Reshaping a nanobody against a thioredoxin family protein

The target is a thioredoxin family protein from a Bacillota bacterium, possibly one domain of a longer chain. The site lies where a helix meets several loops, mixing hydrophobic side chains, charges and exposed backbone.

Target sequence: MIKKITLLGVEGCPTCARLDSHVEKAVAAVDTQVAIEKITDPEKIMAINAGDLPAVLVDGEVKATRRVPEVEELIAWLQ

Starting nanobody: QVQLQESGGGLVQAGGSLRLSCAASGRTISDYNIGWFRKAPGKEREFVAAILMGFDYTYYADSVKGRFAFSRDNAKNTVYLQMNSLKPEDTAVYYCVAADIYRLPTTDDSGYDYWGQGTQVTVSS

Predicted starting complex, target first:
Amino acid sequence: MIKKITLLGVEGCPTCARLDSHVEKAVAAVDTQVAIEKITDPEKIMAINAGDLPAVLVDGEVKATRRVPEVEELIAWLQ
Amino acid sequence: QVQLQESGGGLVQAGGSLRLSCAASGRTISDYNIGWFRKAPGKEREFVAAILMGFDYTYYADSVKGRFAFSRDNAKNTVYLQMNSLKPEDTAVYYCVAADIYRLPTTDDSGYDYWGQGTQVTVSS
Repeated sequence: MIKKITLLGVEGCPTCARLDSHVEKAVAAVDTQVAIEKITDPEKIMAINAGDLPAVLVDGEVKATRRVPEVEELIAWLQ
Repeated sequence: QVQLQESGGGLVQAGGSLRLSCAASGRTISDYNIGWFRKAPGKEREFVAAILMGFDYTYYADSVKGRFAFSRDNAKNTVYLQMNSLKPEDTAVYYCVAADIYRLPTTDDSGYDYWGQGTQVTVSS
């Protein structure tokens, strides 16, 4: 089974860069195959309508908005 | 707390132009998504235009595309709405609005936390 994590954010944003770092660590720590998708196109972000930025979706379900989840949270969502 | 002051409204003939200004104080405009809504008598408030400051991306309601242009002057902490080819149906009170740059991009008025007092635009036939 392959999980998909989708990250919505602003290119060049330090908060979004911190989210990217946590996601890389979480993906490295799980046995599950994980596809990572990052979306920074404002038209796509508006169409998805997930909530405030940055946003994290796992398999299309919104898990976090406007915050950077801890690595442990991300691991839990990806298992 | 950002405060917004609109100016530049007035009476204009159909086909004419106006430029609205929205001067911000208390905070720099670069920290906000900034937009315009309008309210005509007997109609709901409607979205006109906004800039997503973090993306440097401006978007418009279909009814104003090609006629209205959004711009900014960071040195004056001010945004502008250039309104060309004005029509009587553009008659409304125009509100400058703001939300922080992390706010979900939206055309819904509930997505904006800070509102100016409004400026009247009247377009005569």

Residues are numbered sequentially along each chain, without an antibody scheme. Every structure and outcome here is a computer prediction, with no laboratory measurement behind it.

The nanobody starts with two loops on the site. In CDR2, Phe55 rests on target Gly9, Val10, Pro42, Ile45 and Leu53, while Tyr57 reaches target Pro42 and Glu43. In CDR3, Asp100 and Arg103 form salt bridges with target Arg66 and Asp52 respectively, and Tyr102 pairs its backbone with that of target Leu53. Each mutant carries replacements in the nanobody and is compared with the reference, the best design so far.

The first mutant, p.Arg103His in CDR3, is predicted to destabilize the complex. Arginine pairs with target Asp52, though it also sits near the like charge of target Arg66. Histidine is shorter and mostly neutral, so it may give up that attraction, but the mutant has no reliable pose to confirm this.

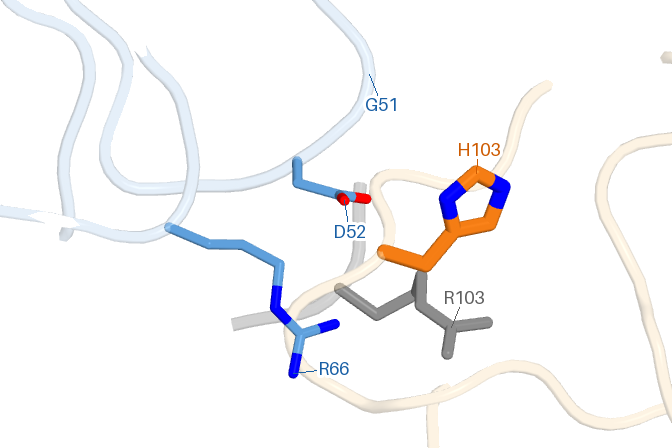
The p.Arg103His replacement near target Asp52 and Arg66, with the old side chain gray, the new one orange and target residues blue. Only one of the repeated predictions is pictured each time, with dashes for its possible hydrogen bonds; some don't hold up in repeat predictions, and the text doesn't count them.

Combining p.Tyr102Asn and p.Pro105Tyr in CDR3 gives a large predicted loss. In the reference, Tyr102 lies against target Cys13 and Leu53, and Pro105 against target Met46. Losing one aromatic ring or making room for another could be responsible, but the mutant's placement is too uncertain to say.

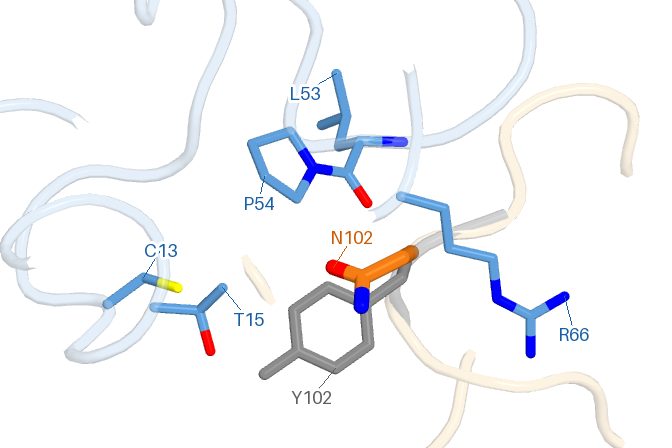
The p.Tyr102Asn replacement with target Cys13, Leu53 and Arg66.

With p.Gly54Leu in CDR2 and p.Pro105Gly in CDR3, computed binding goes up. Leucine gives position 54 a hydrophobic side chain to set against target Val10, which glycine only grazed, while Gly105 largely lets go of target Met46. Binder Leu52 now meets that methionine, and binder Leu104 trades target Asn49 for Ile45 and Ala50. Added packing and a more flexible CDR3 could both help. The pair becomes the reference.

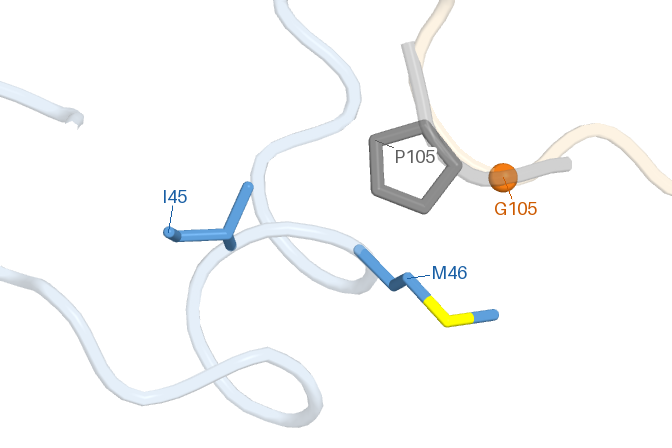
The p.Pro105Gly replacement beside target Ile45 and Met46.

Next is p.Leu104Ile in CDR3, and predicted affinity rises. Leucine touches target Ile45 and the loop from Ala50 to Leu53, with a backbone hydrogen bond to Gly51. Isoleucine gives up that bond and concentrates on target Ile45, Met46 and Leu53, while binder Tyr102 settles against target Arg66. Branching closer to the backbone seems to fit this hydrophobic patch better, and Ile104 is carried forward.

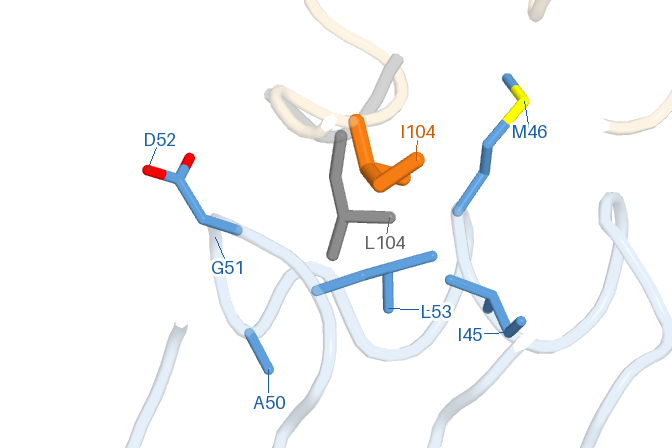
The p.Leu104Ile replacement among target Ile45, Met46, Gly51 and Leu53.

Pairing p.Tyr57Trp in CDR2 with p.Arg103His in CDR3 leaves computed binding about the same. Tryptophan covers target Pro42, Glu43 and Met46 as tyrosine does, without the hydrogen bond to Glu43. His103 hydrogen bonds to target Asp52, which Arg103 only brushes in this reference, perhaps explaining why histidine is tolerated here. Neither replacement is kept.

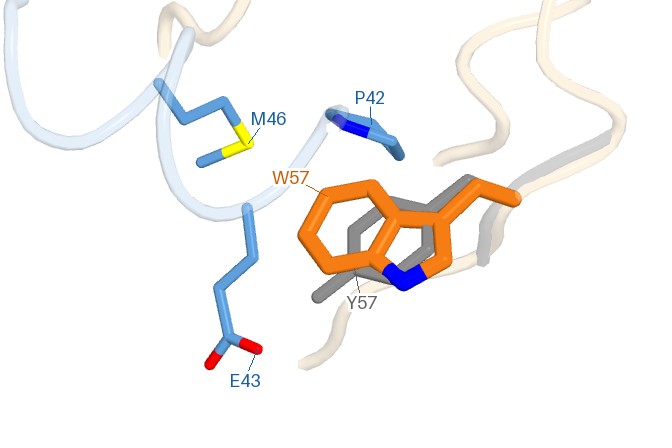
The p.Tyr57Trp replacement over target Pro42, Glu43 and Met46.

When p.Tyr57Trp is joined by p.Gly111Glu in CDR3, predicted affinity is essentially unchanged. The larger ring again reaches no new target residue, and binder Leu52 loses touch with target Met46. Position 111 makes no lasting contact as either glycine or glutamate. The reference stands.

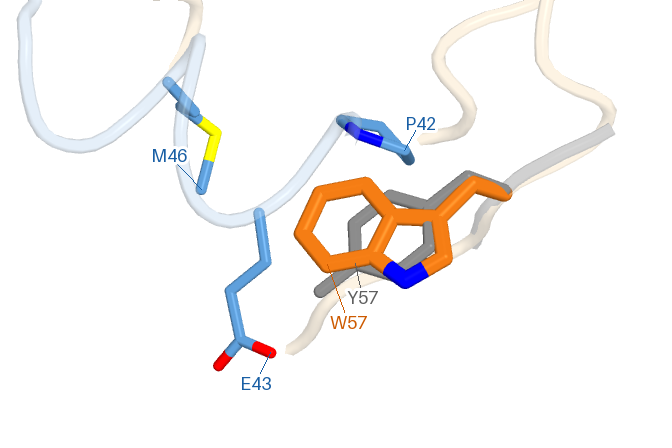
The p.Tyr57Trp replacement with target Pro42, Glu43 and Met46.

The CDR2 pair p.Leu54Ser and p.Phe55Tyr makes the modelled interaction weaker. Serine still touches target Val10, but offers less hydrophobic surface. Tyr55 gains a hydrogen bond to the backbone of target Gly9 and loses target Ile45, while binder Ile104 leaves target Met46. The new bond may not repay the lost packing.

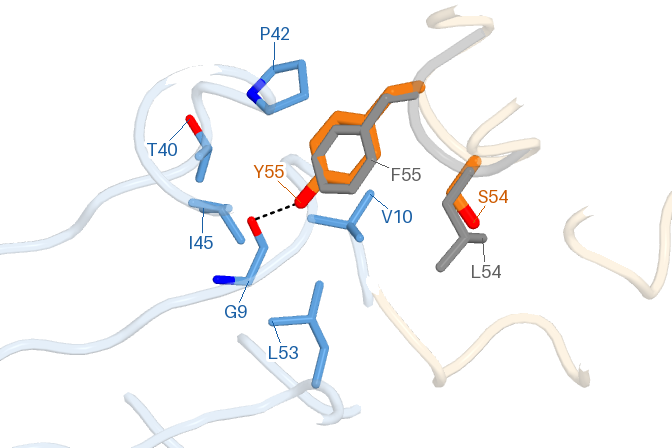
The p.Leu54Ser and p.Phe55Tyr replacements near target Gly9, Val10 and Ile45.

Also in CDR2, p.Leu52Trp with p.Tyr57Ile is predicted to stabilize the complex. Where leucine reaches only target Met46, tryptophan spans Pro42, Ile45 and Met46 along the helix. Ile57 keeps only target Pro42, dropping the hydrogen bond to Glu43, and binder Phe55 withdraws from target Ile45 and Leu53. Binder Ile104 shifts from target Met46 toward Ala50, regaining the backbone bond to Gly51. The broad ring plausibly covers the helix better, with the smaller Ile57 making room, though neither is tried alone. This is the new reference.

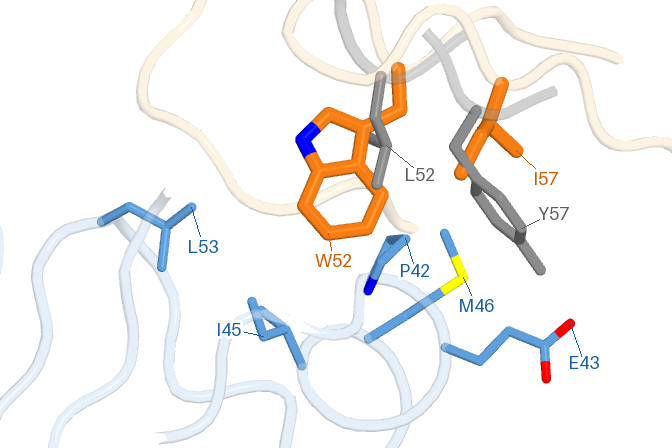
The p.Leu52Trp and p.Tyr57Ile replacements along target Pro42, Glu43, Ile45 and Met46.

For p.Gly105Arg in CDR3, computed binding goes down. Arginine, like glycine, barely reaches target Met46, and binder Arg103 even moves away from the like charge of target Arg66. The contacts do not explain the loss, although the loop may prefer glycine's flexibility.

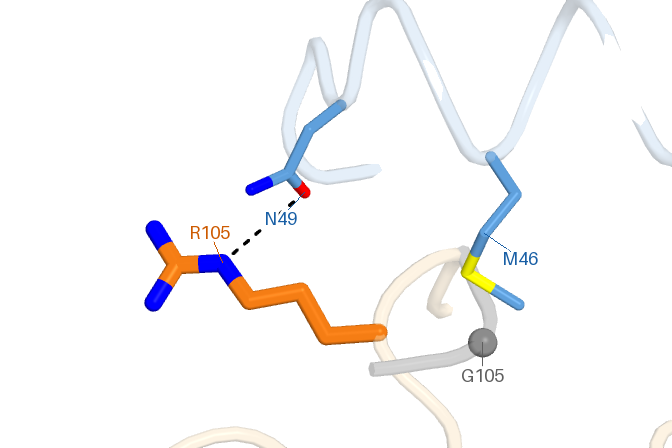
The p.Gly105Arg replacement near target Met46 and Asn49.

A mutant carrying p.Phe55Tyr in CDR2 and p.Ile104Phe in CDR3 shows a large predicted loss. Tyr55 adds a hydrogen bond to the backbone of target Thr40. Phe104 meets target Met46 and Leu53 but loses Ile45, Ala50 and Gly51. The whole nanobody shifts, breaking the salt bridge from Asp100 to target Arg66 and the backbone bond from Tyr102 to target Leu53.

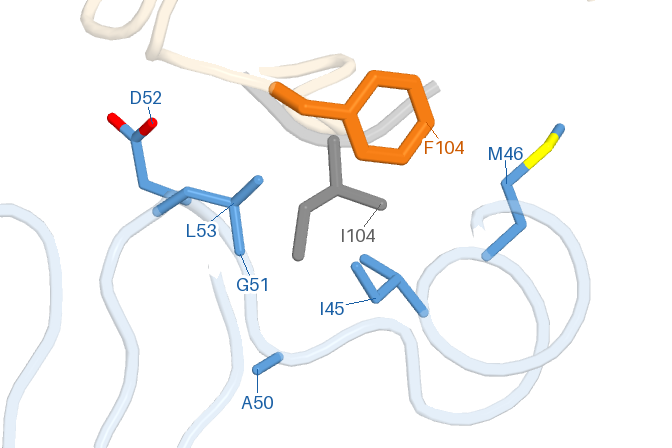
The p.Ile104Phe replacement among target Ile45, Met46, Gly51 and Leu53.

With p.Arg103Tyr and p.Ile104Phe together in CDR3, predicted affinity falls sharply. Tyr103 leans on target Arg66 in place of pairing with target Asp52. The nanobody shifts again, and Asp100 and Tyr102 lose the same bonds as before. Since both shifted mutants contain Phe104, its ring may be too bulky for the space isoleucine fills.

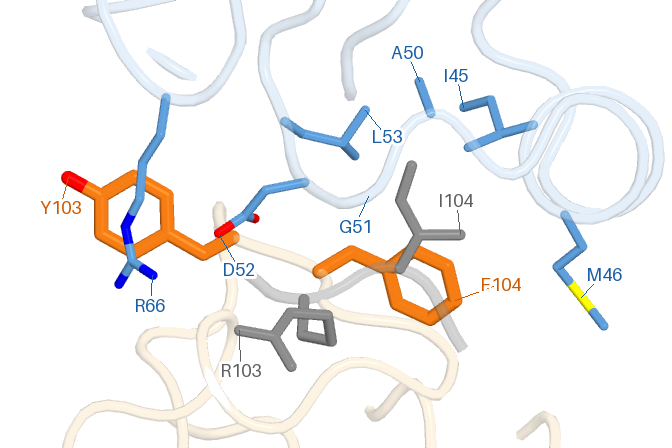
The p.Arg103Tyr and p.Ile104Phe replacements with target Ile45, Asp52, Leu53 and Arg66.

The CDR3 replacements p.Asp100Tyr and p.Arg103Asn make the modelled interaction much weaker. They remove the charges that pair with target Arg66 and Asp52. Losing those salt bridges is a likely cause, but no dependable pose emerges.

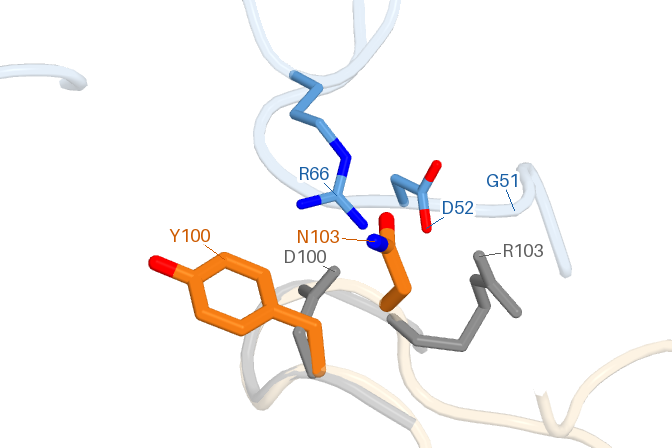
The p.Asp100Tyr and p.Arg103Asn replacements, overlaid on the reference pose near target Asp52 and Arg66.

On its own, p.Ile104His in CDR3 is predicted to destabilize the complex severely. Histidine retains most of isoleucine's neighbors, reaches target Asn49 and adds hydrogen bonds to the backbone of target Ala50 and Gly51. A polar ring beside target Ile45 and Leu53 probably costs more in lost contact with water than those bonds return.

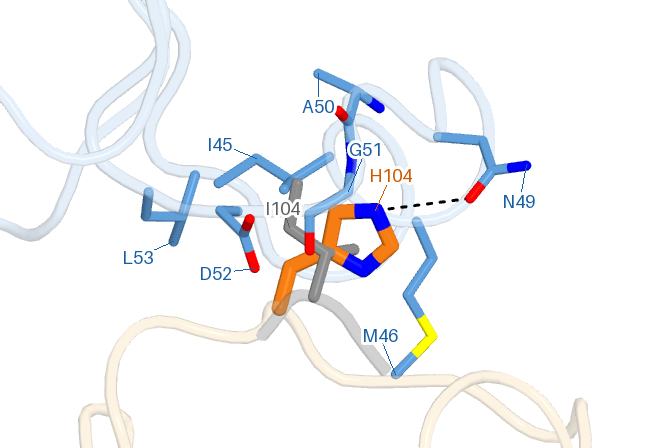
The p.Ile104His replacement with target Ile45, Asn49, Ala50, Gly51 and Leu53.

Combining p.Phe55Ile in CDR2 with p.Arg103Leu in CDR3 sends computed binding far down. This removes both the flat ring on target Val10 and Pro42 and the charge facing target Asp52. Either could matter, and the mutant cannot be placed with confidence.

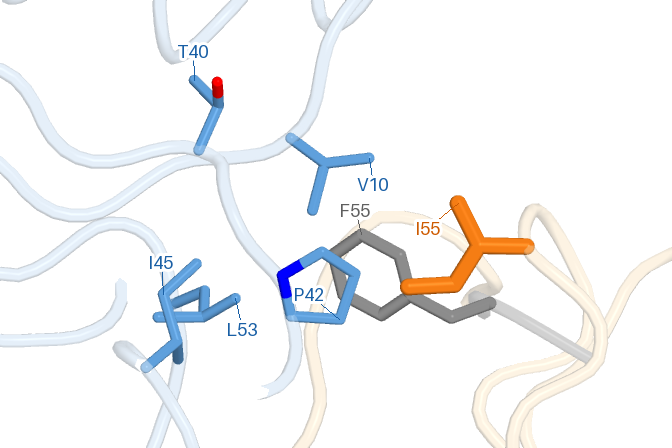
The p.Phe55Ile replacement near target Val10 and Pro42.

For p.Phe55Tyr in CDR2 with p.Gly105Asp in CDR3, predicted affinity falls steeply. Tyr55 keeps its packing and hydrogen bonds to the backbone of target Gly9 and Thr40, while Asp105 presses against target Met46. The added contacts do not account for the result, though burying a hydroxyl or placing a charge against methionine could be costly.

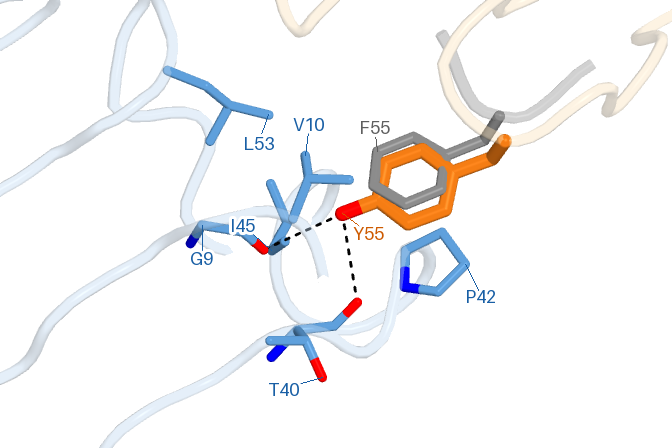
The p.Phe55Tyr replacement with target Gly9, Val10, Thr40 and Pro42.

The CDR3 pair p.Ile104Gln and p.Asp108Gln brings a predicted loss. Gln104 hydrogen bonds to target Asn49 and the backbone of Ala50 and Gly51, but abandons Ile45 and Leu53. Position 108 goes from no stable contact to grazing target Asn49. As with histidine, polar bonds at 104 seem a poor substitute for hydrophobic packing.

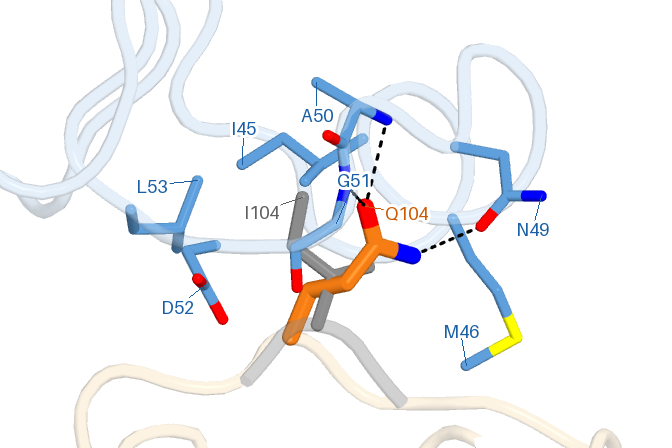
The p.Ile104Gln replacement with target Ile45, Asn49, Gly51 and Leu53.

Taken alone, p.Arg103Tyr in CDR3 makes the modelled interaction far weaker. Tyrosine cannot form arginine's salt bridge with target Asp52. The mutant's pose is unresolved, but the result suggests that this attraction outweighs any repulsion from target Arg66.

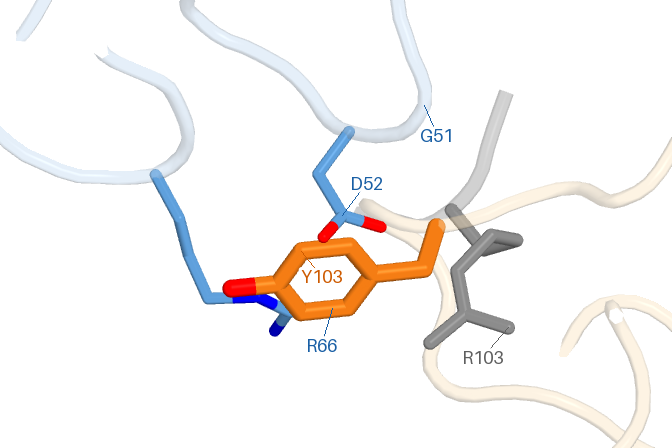
The p.Arg103Tyr replacement, overlaid on the reference pose near target Asp52 and Arg66.

The best design overall carries p.Leu52Trp, p.Gly54Leu, p.Tyr57Ile, p.Leu104Ile and p.Pro105Gly. Its predicted binding is far stronger than the starting nanobody's, and its interface is modelled with confidence.

Final nanobody: QVQLQESGGGLVQAGGSLRLSCAASGRTISDYNIGWFRKAPGKEREFVAAIWMLFDITYYADSVKGRFAFSRDNAKNTVYLQMNSLKPEDTAVYYCVAADIYRIGTTDDSGYDYWGQGTQVTVSS

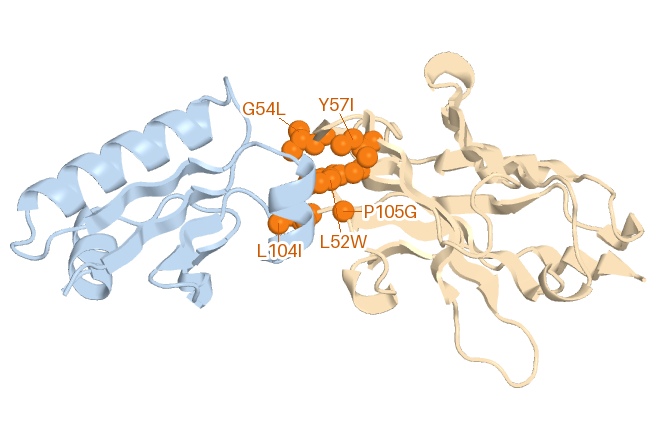
The final complex, with the target pale blue, the binder pale orange and side chains that differ from the start as orange spheres.

For this target, the predictions favor hydrophobic cover from CDR2: a broad ring at binder position 52 across target Pro42, Ile45 and Met46, leucine at 54 and phenylalanine at 55 on target Val10, and isoleucine at 57 on target Pro42. In CDR3 they favor isoleucine at 104 against target Ile45 and Leu53, with glycine next door at 105. They also favor keeping Asp100 opposite target Arg66, Arg103 opposite target Asp52, and Tyr102 with its backbone bond to target Leu53.

The things to avoid are polar or aromatic side chains at 104, charges at 105 and, in most settings, the loss of arginine at 103. Tyrosine at 55 also appears only in predicted losses, though always alongside another replacement. At this site, extra hydrogen bonds are not predicted to make up for disturbed hydrophobic packing or lost salt bridges.